Substitutions in a minibinder against a Roadblock/LC7 domain-containing protein

Target, a Roadblock/LC7 domain-containing protein from Comamonadaceae: MSELPSTIKHFFPPATSVSGISTVMSPQGGVRAIAQAVIQCVGGLKVGAVGPGVVYATSDIEFHKALRLDREVVGRAWRRQLGELMSVGDAHHAHIMLFVDSNASFYAFTDPDGKLYSLGRFAQAMEALLLGLDYGMPLEADG

Starting binder: MKKVSKRDLREFIREIAEKSPELAEEVAKFKNYPRQLVRNLKLFVGYYRRALGEDELFEKIVNAEEVDEDEE

Predicted starting complex, target first:
Amino acid sequence: MSELPSTIKHFFPPATSVSGISTVMSPQGGVRAIAQAVIQCVGGLKVGAVGPGVVYATSDIEFHKALRLDREVVGRAWRRQLGELMSVGDAHHAHIMLFVDSNASFYAFTDPDGKLYSLGRFAQAMEALLLGLDYGMPLEADG
Amino acid sequence: MKKVSKRDLREFIREIAEKSPELAEEVAKFKNYPRQLVRNLKLFVGYYRRALGEDELFEKIVNAEEVDEDEE
């Protein structure tokens, strides 16, 4: 099921559907098509809250209402391994920038620490942020 | 082994209230979750250093390898 996991479904409005994010194929549309799908499904929503989580703090998440083209520089250090990243939201009182790649994989960037974490697909990323799960090791920047 | 106590963490929570009221509210939510507090501070160490400036207790906390949950 490409629906929200039951562990976090209650953070979102009752009729929220995210299947459009997980089914987007964008070989020609690139990361913009994925980011637009995120905006269409959850754009403008503010969900969650900062507090004690399982491993880290739980996060709030605010999804962008429109494409953000002004954050492209943030992902340049990982461009070779991940391709272009596009911002789709902010988390943890905007100290995390949430990014997506052209494969619909999601990443957390910590500002100003400058670390990038792979959170997986949308459902896994939402669980990690909303429940404060382990983000794993940060990705090494391109050499 | 570098350790921090629950007493250190309570002292930090009090200290941050004097330096940054907005951060104090968020940090206080971790009063009963010392391991999560330490992990969160480590995850965002750059942010906290920018917000707090030089802070000996904060540095002790984020450089600790273990939380001593048995020490009051």

The structures and binding effects described here all come from computation, not measurement.

How does a binder variant with E26->Y, F30->N and Y33->M bind compared with the starting design, the initial reference?

Prediction: Far more weakly, and the reference stays. Originally, binder E26 rests on target V50, F30 on target G51, P52 and A57, and Y33 on target P52. The variant has no reliable modelled position on the target, and no single substitution can be blamed.

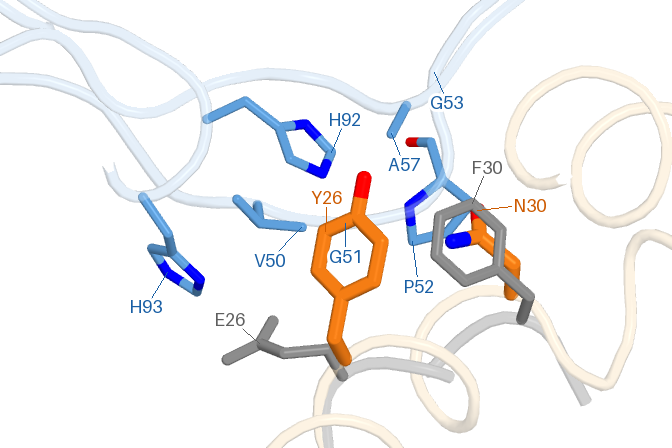
E26->Y and F30->N laid onto the reference pose near target V50, P52 and A57, with old side chains gray, new ones orange and target residues blue. Each close-up shows one of several predicted models, with close polar atoms joined by dashes; the text goes by what most predictions agree on, which may be fewer bonds.

Are E22->S, K29->L and E72->V together favourable for binding?

Prediction: Yes, favourable, and this variant becomes the reference. Position 29, in binder helix 2, trades a hydrogen bond to the backbone of target V50 for nonpolar packing against that valine. Positions 22 and 72 make no lasting target contact before or after, while binder Q36 gains packing on target P52, G53 and V55. Leucine is a plausible contributor, but its effect is not isolated.

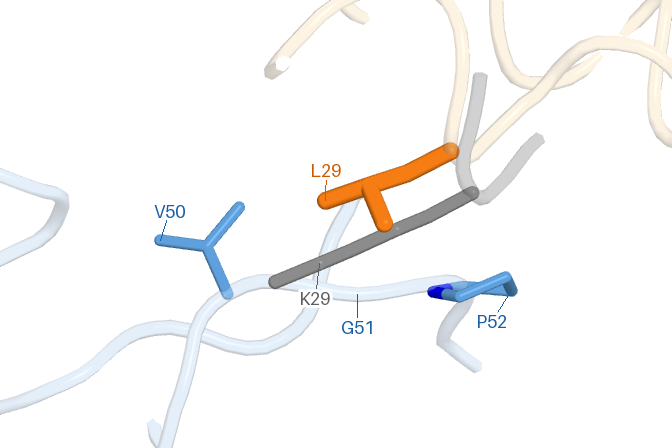
K29->L beside target V50, G51 and P52.

Could V45->R give the binder a tighter hold?

Prediction: Yes, a tighter hold, so R45 joins the reference. In binder helix 3, V45 makes a backbone hydrogen bond to target D113, whereas arginine only grazes that residue. A positive charge near the aspartate may help, but the contacts do not explain the gain.

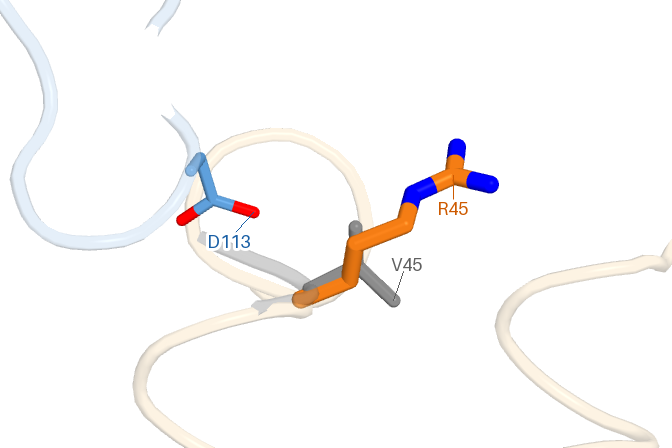
V45->R beside target D113.

Is N40->T beneficial, detrimental or neutral?

Prediction: Neutral, and N40 stays. In binder helix 3, asparagine lies against target Y56 and A57 and hydrogen-bonds to the A57 backbone. Threonine keeps both A57 interactions, which may be enough, although the Y56 contact and some packing by binder Q36 disappear.

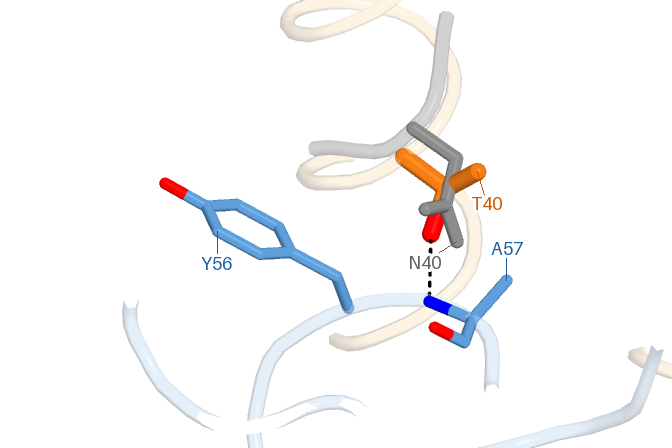
N40->T beside target Y56 and A57.

Should I prioritize L43->M when choosing binders to make?

Prediction: No, deprioritize it; binding falls. Both side chains reach from binder helix 3 to target Y56, Y117 and Y135, but with methionine, binder N40 loses its contacts with target Y56 and A57. Leucine's shape may seat the helix better among these tyrosines.

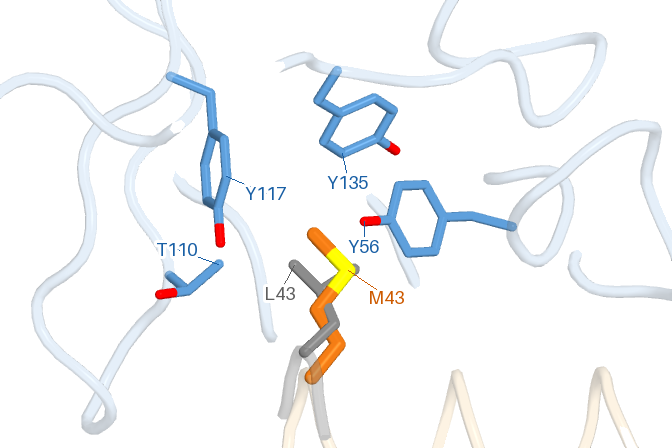
L43->M among target Y56, Y117 and Y135.

How does the L29->E variant bind compared with the reference?

Prediction: More weakly, so L29 is retained. Leucine covers target V50, while glutamate leaves it and only brushes target P52. This nonpolar stretch of loop probably suits a hydrophobic side chain better than a charged one.

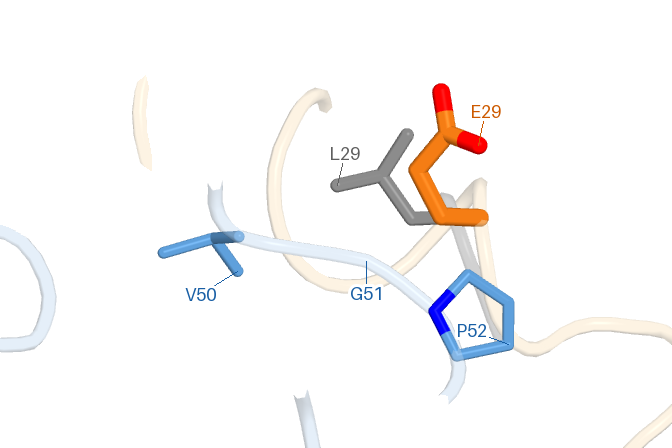
L29->E beside target V50, G51 and P52.

Is Q36->L a favourable change for binding?

Prediction: Neither favourable nor harmful, and Q36 stays. From binder helix 3, glutamine touches target P52, G53, V55 and Y56 and hydrogen-bonds to the G53 backbone. Leucine keeps only P52 and Y56, so the bond appears dispensable, perhaps because nonpolar packing compensates.

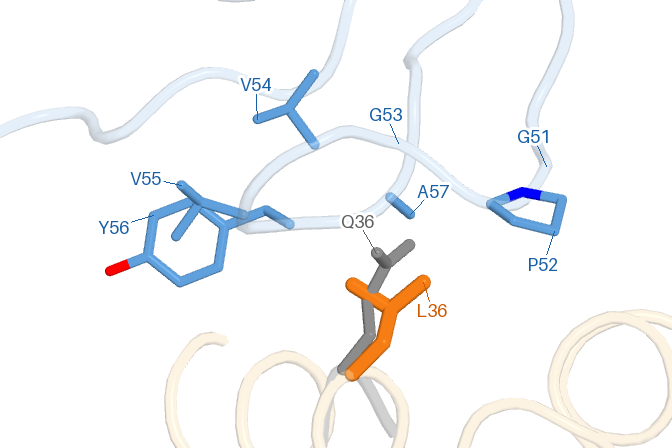
Q36->L beside the target loop from G51 to A57.

Could L29->F, R39->D and Y47->W together tighten the hold?

Prediction: No, the hold is looser, and none is kept. Binder F29 extends its contact from target V50 to G51 and P52. In helix 3, binder R39 lies against target V55 and Y56 and bonds to the V55 backbone, whereas aspartate keeps only Y56. Binder W47 gives up target P112, adds H92 and hydrogen-bonds to H95. Losing arginine's reach may outweigh the added contacts, but the effects cannot be separated.

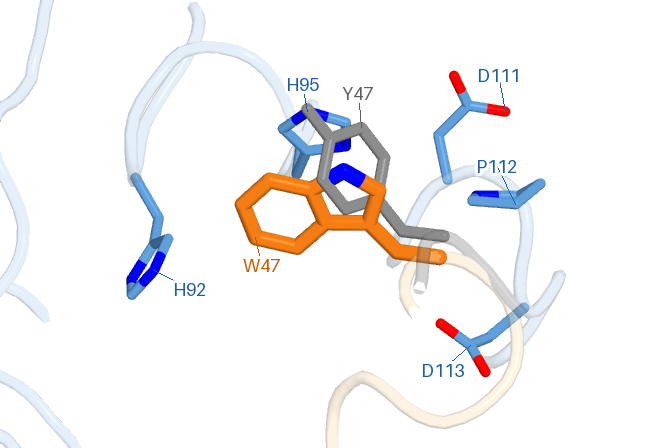
Y47->W near target H92, H95 and P112.

Which label fits N40->A: beneficial, detrimental or neutral?

Prediction: Detrimental, so N40 remains. Alanine loses target Y56 and the hydrogen bond to target A57, which it scarcely reaches, and binder E26, L29 and Q36 also lose contacts. Since threonine is tolerated, this position seems to need a polar side chain able to engage A57.

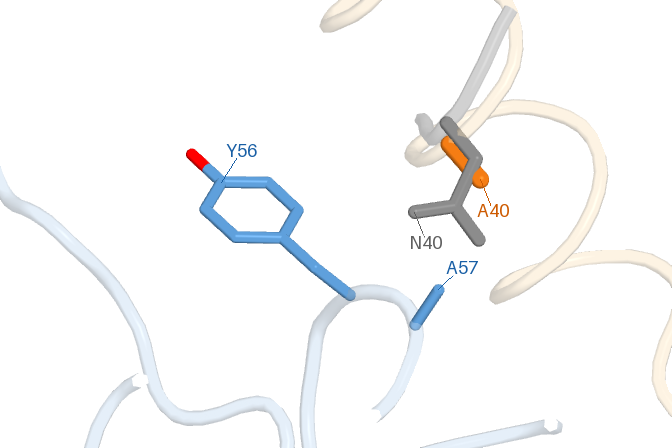
N40->A beside target Y56 and A57.

Should I prioritize a variant with F30->M, Y33->W and R39->K?

Prediction: No; binding falls sharply, and the reference stands. Binder F30 and Y33 normally meet target P52, and R39 holds target V55 and Y56. The variant cannot be placed with confidence, so its contacts are unknown. Disturbing three residues along one target loop may be too much at once.

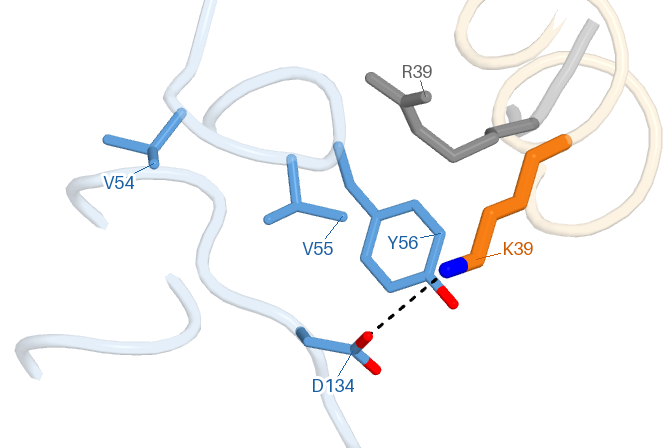
R39->K near target V54, V55, Y56 and D134.

How does the Y47->M variant compare with the reference?

Prediction: It binds about as well, and Y47 stays. Tyrosine sits against target H95 and P112. Methionine keeps only H95, while binder E26 gains packing on target H92. An aromatic ring therefore seems optional here.

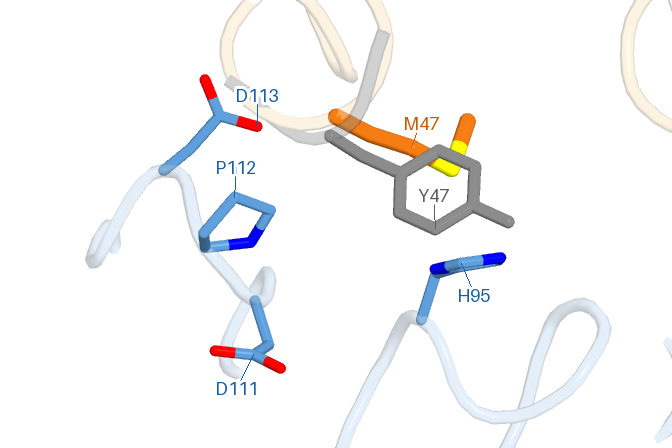
Y47->M near target H95 and P112.

Would L43->I be favourable for binding?

Prediction: No, unfavourable, so L43 remains. Isoleucine touches the same target Y56, Y117 and Y135, and binder Y47 even gains a hydrogen bond to target H95. These contacts do not account for the loss. Taken with methionine, the result suggests that leucine's exact shape matters beyond its hydrophobicity.

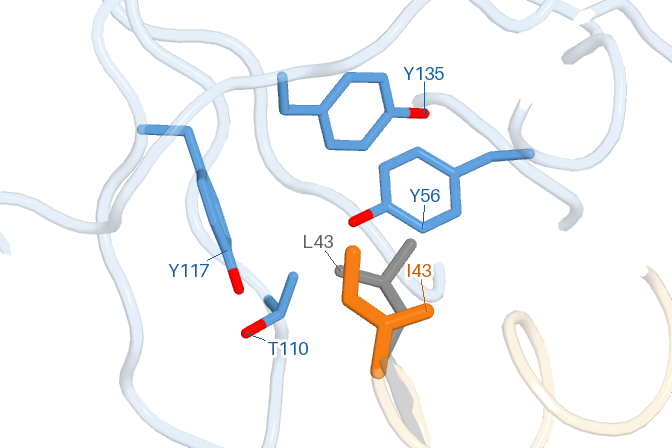
L43->I among target Y56, Y117 and Y135.

Could E26->Q strengthen the binder's hold?

Prediction: No, the hold is far looser, and E26 is kept. In the reference, this helix 2 glutamate rests on target V50 and hydrogen-bonds to target H92. Glutamine instead touches and bonds to target H93. The two side chains are similar in size, which suggests that the negative charge matters near these histidines.

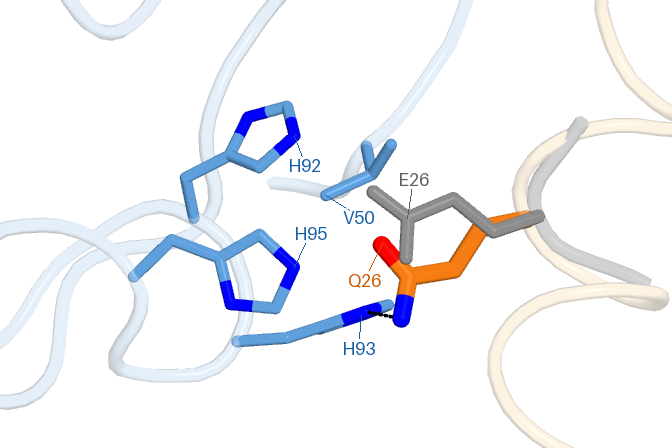
E26->Q near target V50, H92, H93 and H95.

Is E26->V best labelled beneficial, detrimental or neutral?

Prediction: Strongly detrimental, and the reference is unchanged. Valine loses the hydrogen bond to target H92 and makes only glancing contact with target V50 and H93. Like glutamine, it lacks the carboxylate that this site appears to prefer.

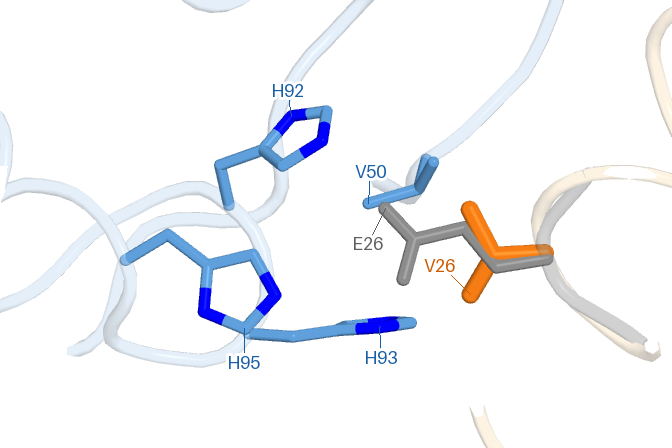
E26->V near target V50, H92, H93 and H95.

Does a variant with L29->P, L43->P and F44->I deserve priority?

Prediction: No, deprioritize it; binding falls. Binder position 29 shifts from target V50 to G51, and position 43 loses target Y117. Binder F44, in helix 3, contacts target H92, H95, I96 and T110, of which isoleucine keeps only H92 and I96. Reduced packing and prolines that strain two helices could each contribute.

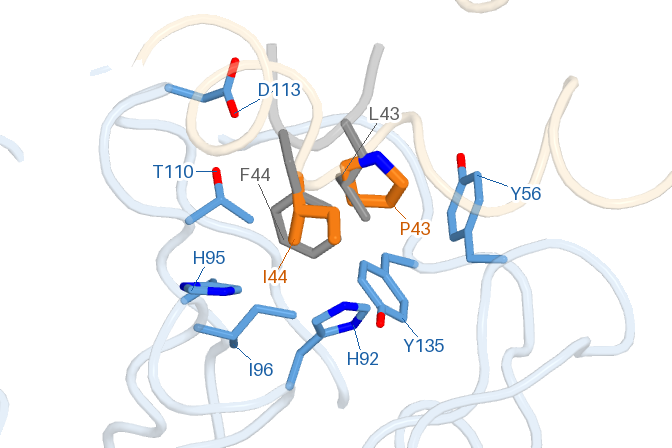
L43->P and F44->I near target Y56, H92, H95, I96, T110 and Y135.

How does the F44->N variant bind relative to the reference?

Prediction: Far more weakly, so F44 stays. Phenylalanine fills the space among target H92, H95, I96 and T110, and with asparagine no dependable binding arrangement emerges. A small polar side chain probably cannot replace that broad nonpolar surface.

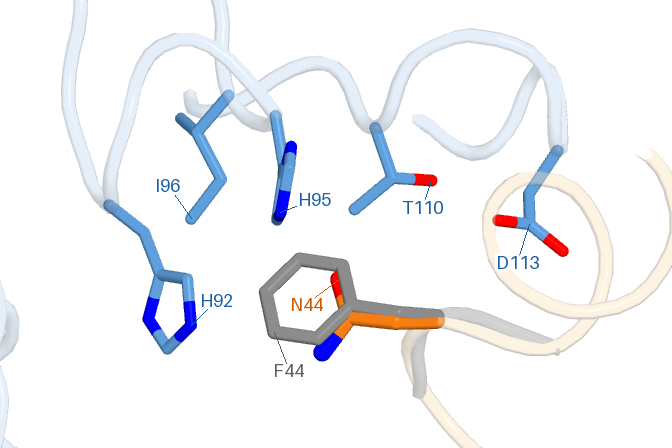
F44->N laid onto the reference pose near target H92, H95, I96 and T110.

Is the combination of E26->P, Y33->R and F44->Y favourable?

Prediction: No, highly unfavourable, and none is carried forward. The variant removes the binder's glutamate near target H92 and its ring on target P52, and adds a hydroxyl to the ring that meets target I96. Its placement is uncertain. Losing E26 could suffice, given the single substitutions there, so tyrosine at 44 cannot be judged alone.

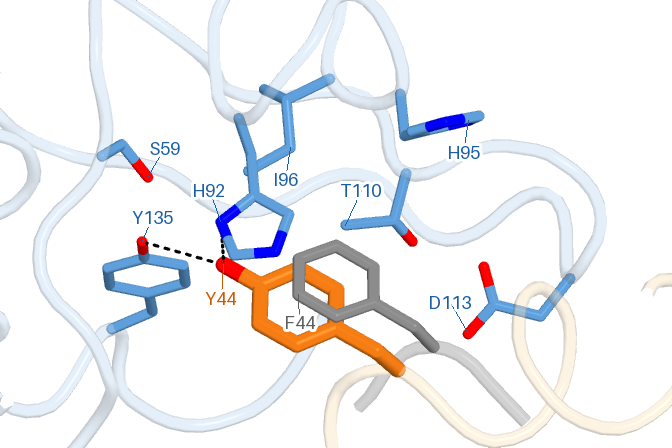
F44->Y near target H92, H95, I96 and T110.

Could F30->L give a tighter hold?

Prediction: Yes, a tighter hold, and this variant becomes the reference. In binder helix 2, leucine keeps target P52 and A57 but gives up G51. Binder E26 switches its hydrogen bond from target H92 to H95, binder N40 loses target Y56 but bonds to H92, and binder R50 forms a salt bridge with target D111. The smaller side chain may let the binder settle into these polar contacts.

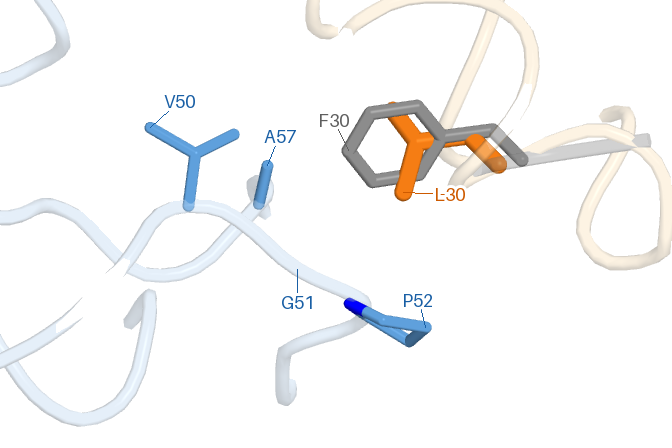
F30->L beside target V50, G51, P52 and A57.

Which label suits L30->M: beneficial, detrimental or neutral?

Prediction: Detrimental, so L30 stays. Methionine keeps target A57 but loses P52, although binder L29 picks up target G51. Leucine's compact, branched shape seems better suited to touching P52 and A57 together.

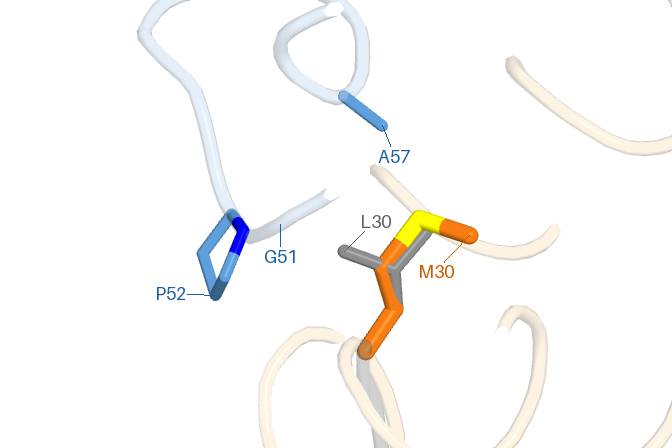
L30->M beside target G51, P52 and A57.

The best design overall carries E22->S, K29->L, F30->L, V45->R and E72->V. It is predicted to bind far better than the starting design, with a confidently modelled interface.

Final binder: MKKVSKRDLREFIREIAEKSPSLAEEVALLKNYPRQLVRNLKLFRGYYRRALGEDELFEKIVNAEEVDEDEV

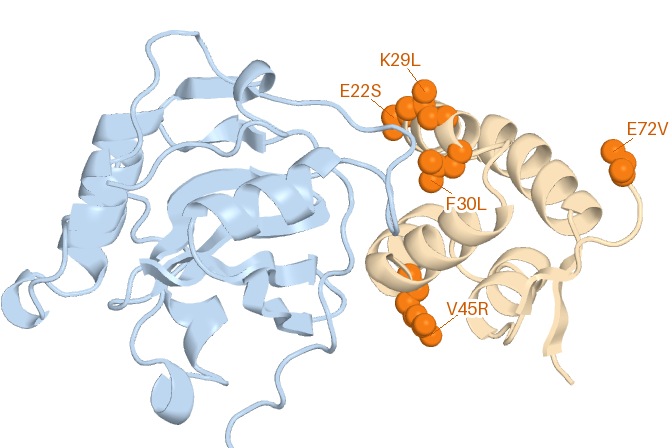
The final complex, with the target pale blue, the binder pale orange and side chains that differ from the start as orange spheres.

Against this target, the predictions favor well-fitted nonpolar side chains at four binder positions: leucine at 29 on target V50, leucine at 30 on target P52 and A57, leucine at 43 among target Y56, Y117 and Y135, and phenylalanine at 44 against target H92, H95, I96 and T110. They also favor glutamate at binder position 26, beside the target histidines, and asparagine or threonine at 40, bonding to the target A57 backbone. Arginine is preferred to valine at 45, for reasons that remain unclear.

Binder Y33 on target P52, R39 on target V55 and Y56, and the G46 backbone and R50 along target D111 to D113 complete the modelled interface, though none is tested alone. Binder positions 36 and 47 are more forgiving, accepting leucine and methionine respectively. The predictions argue against removing the charge at 26, placing glutamate at 29, shrinking 40 to alanine, putting a small polar residue at 44, or treating other hydrophobic residues as interchangeable with leucine at 30 and 43.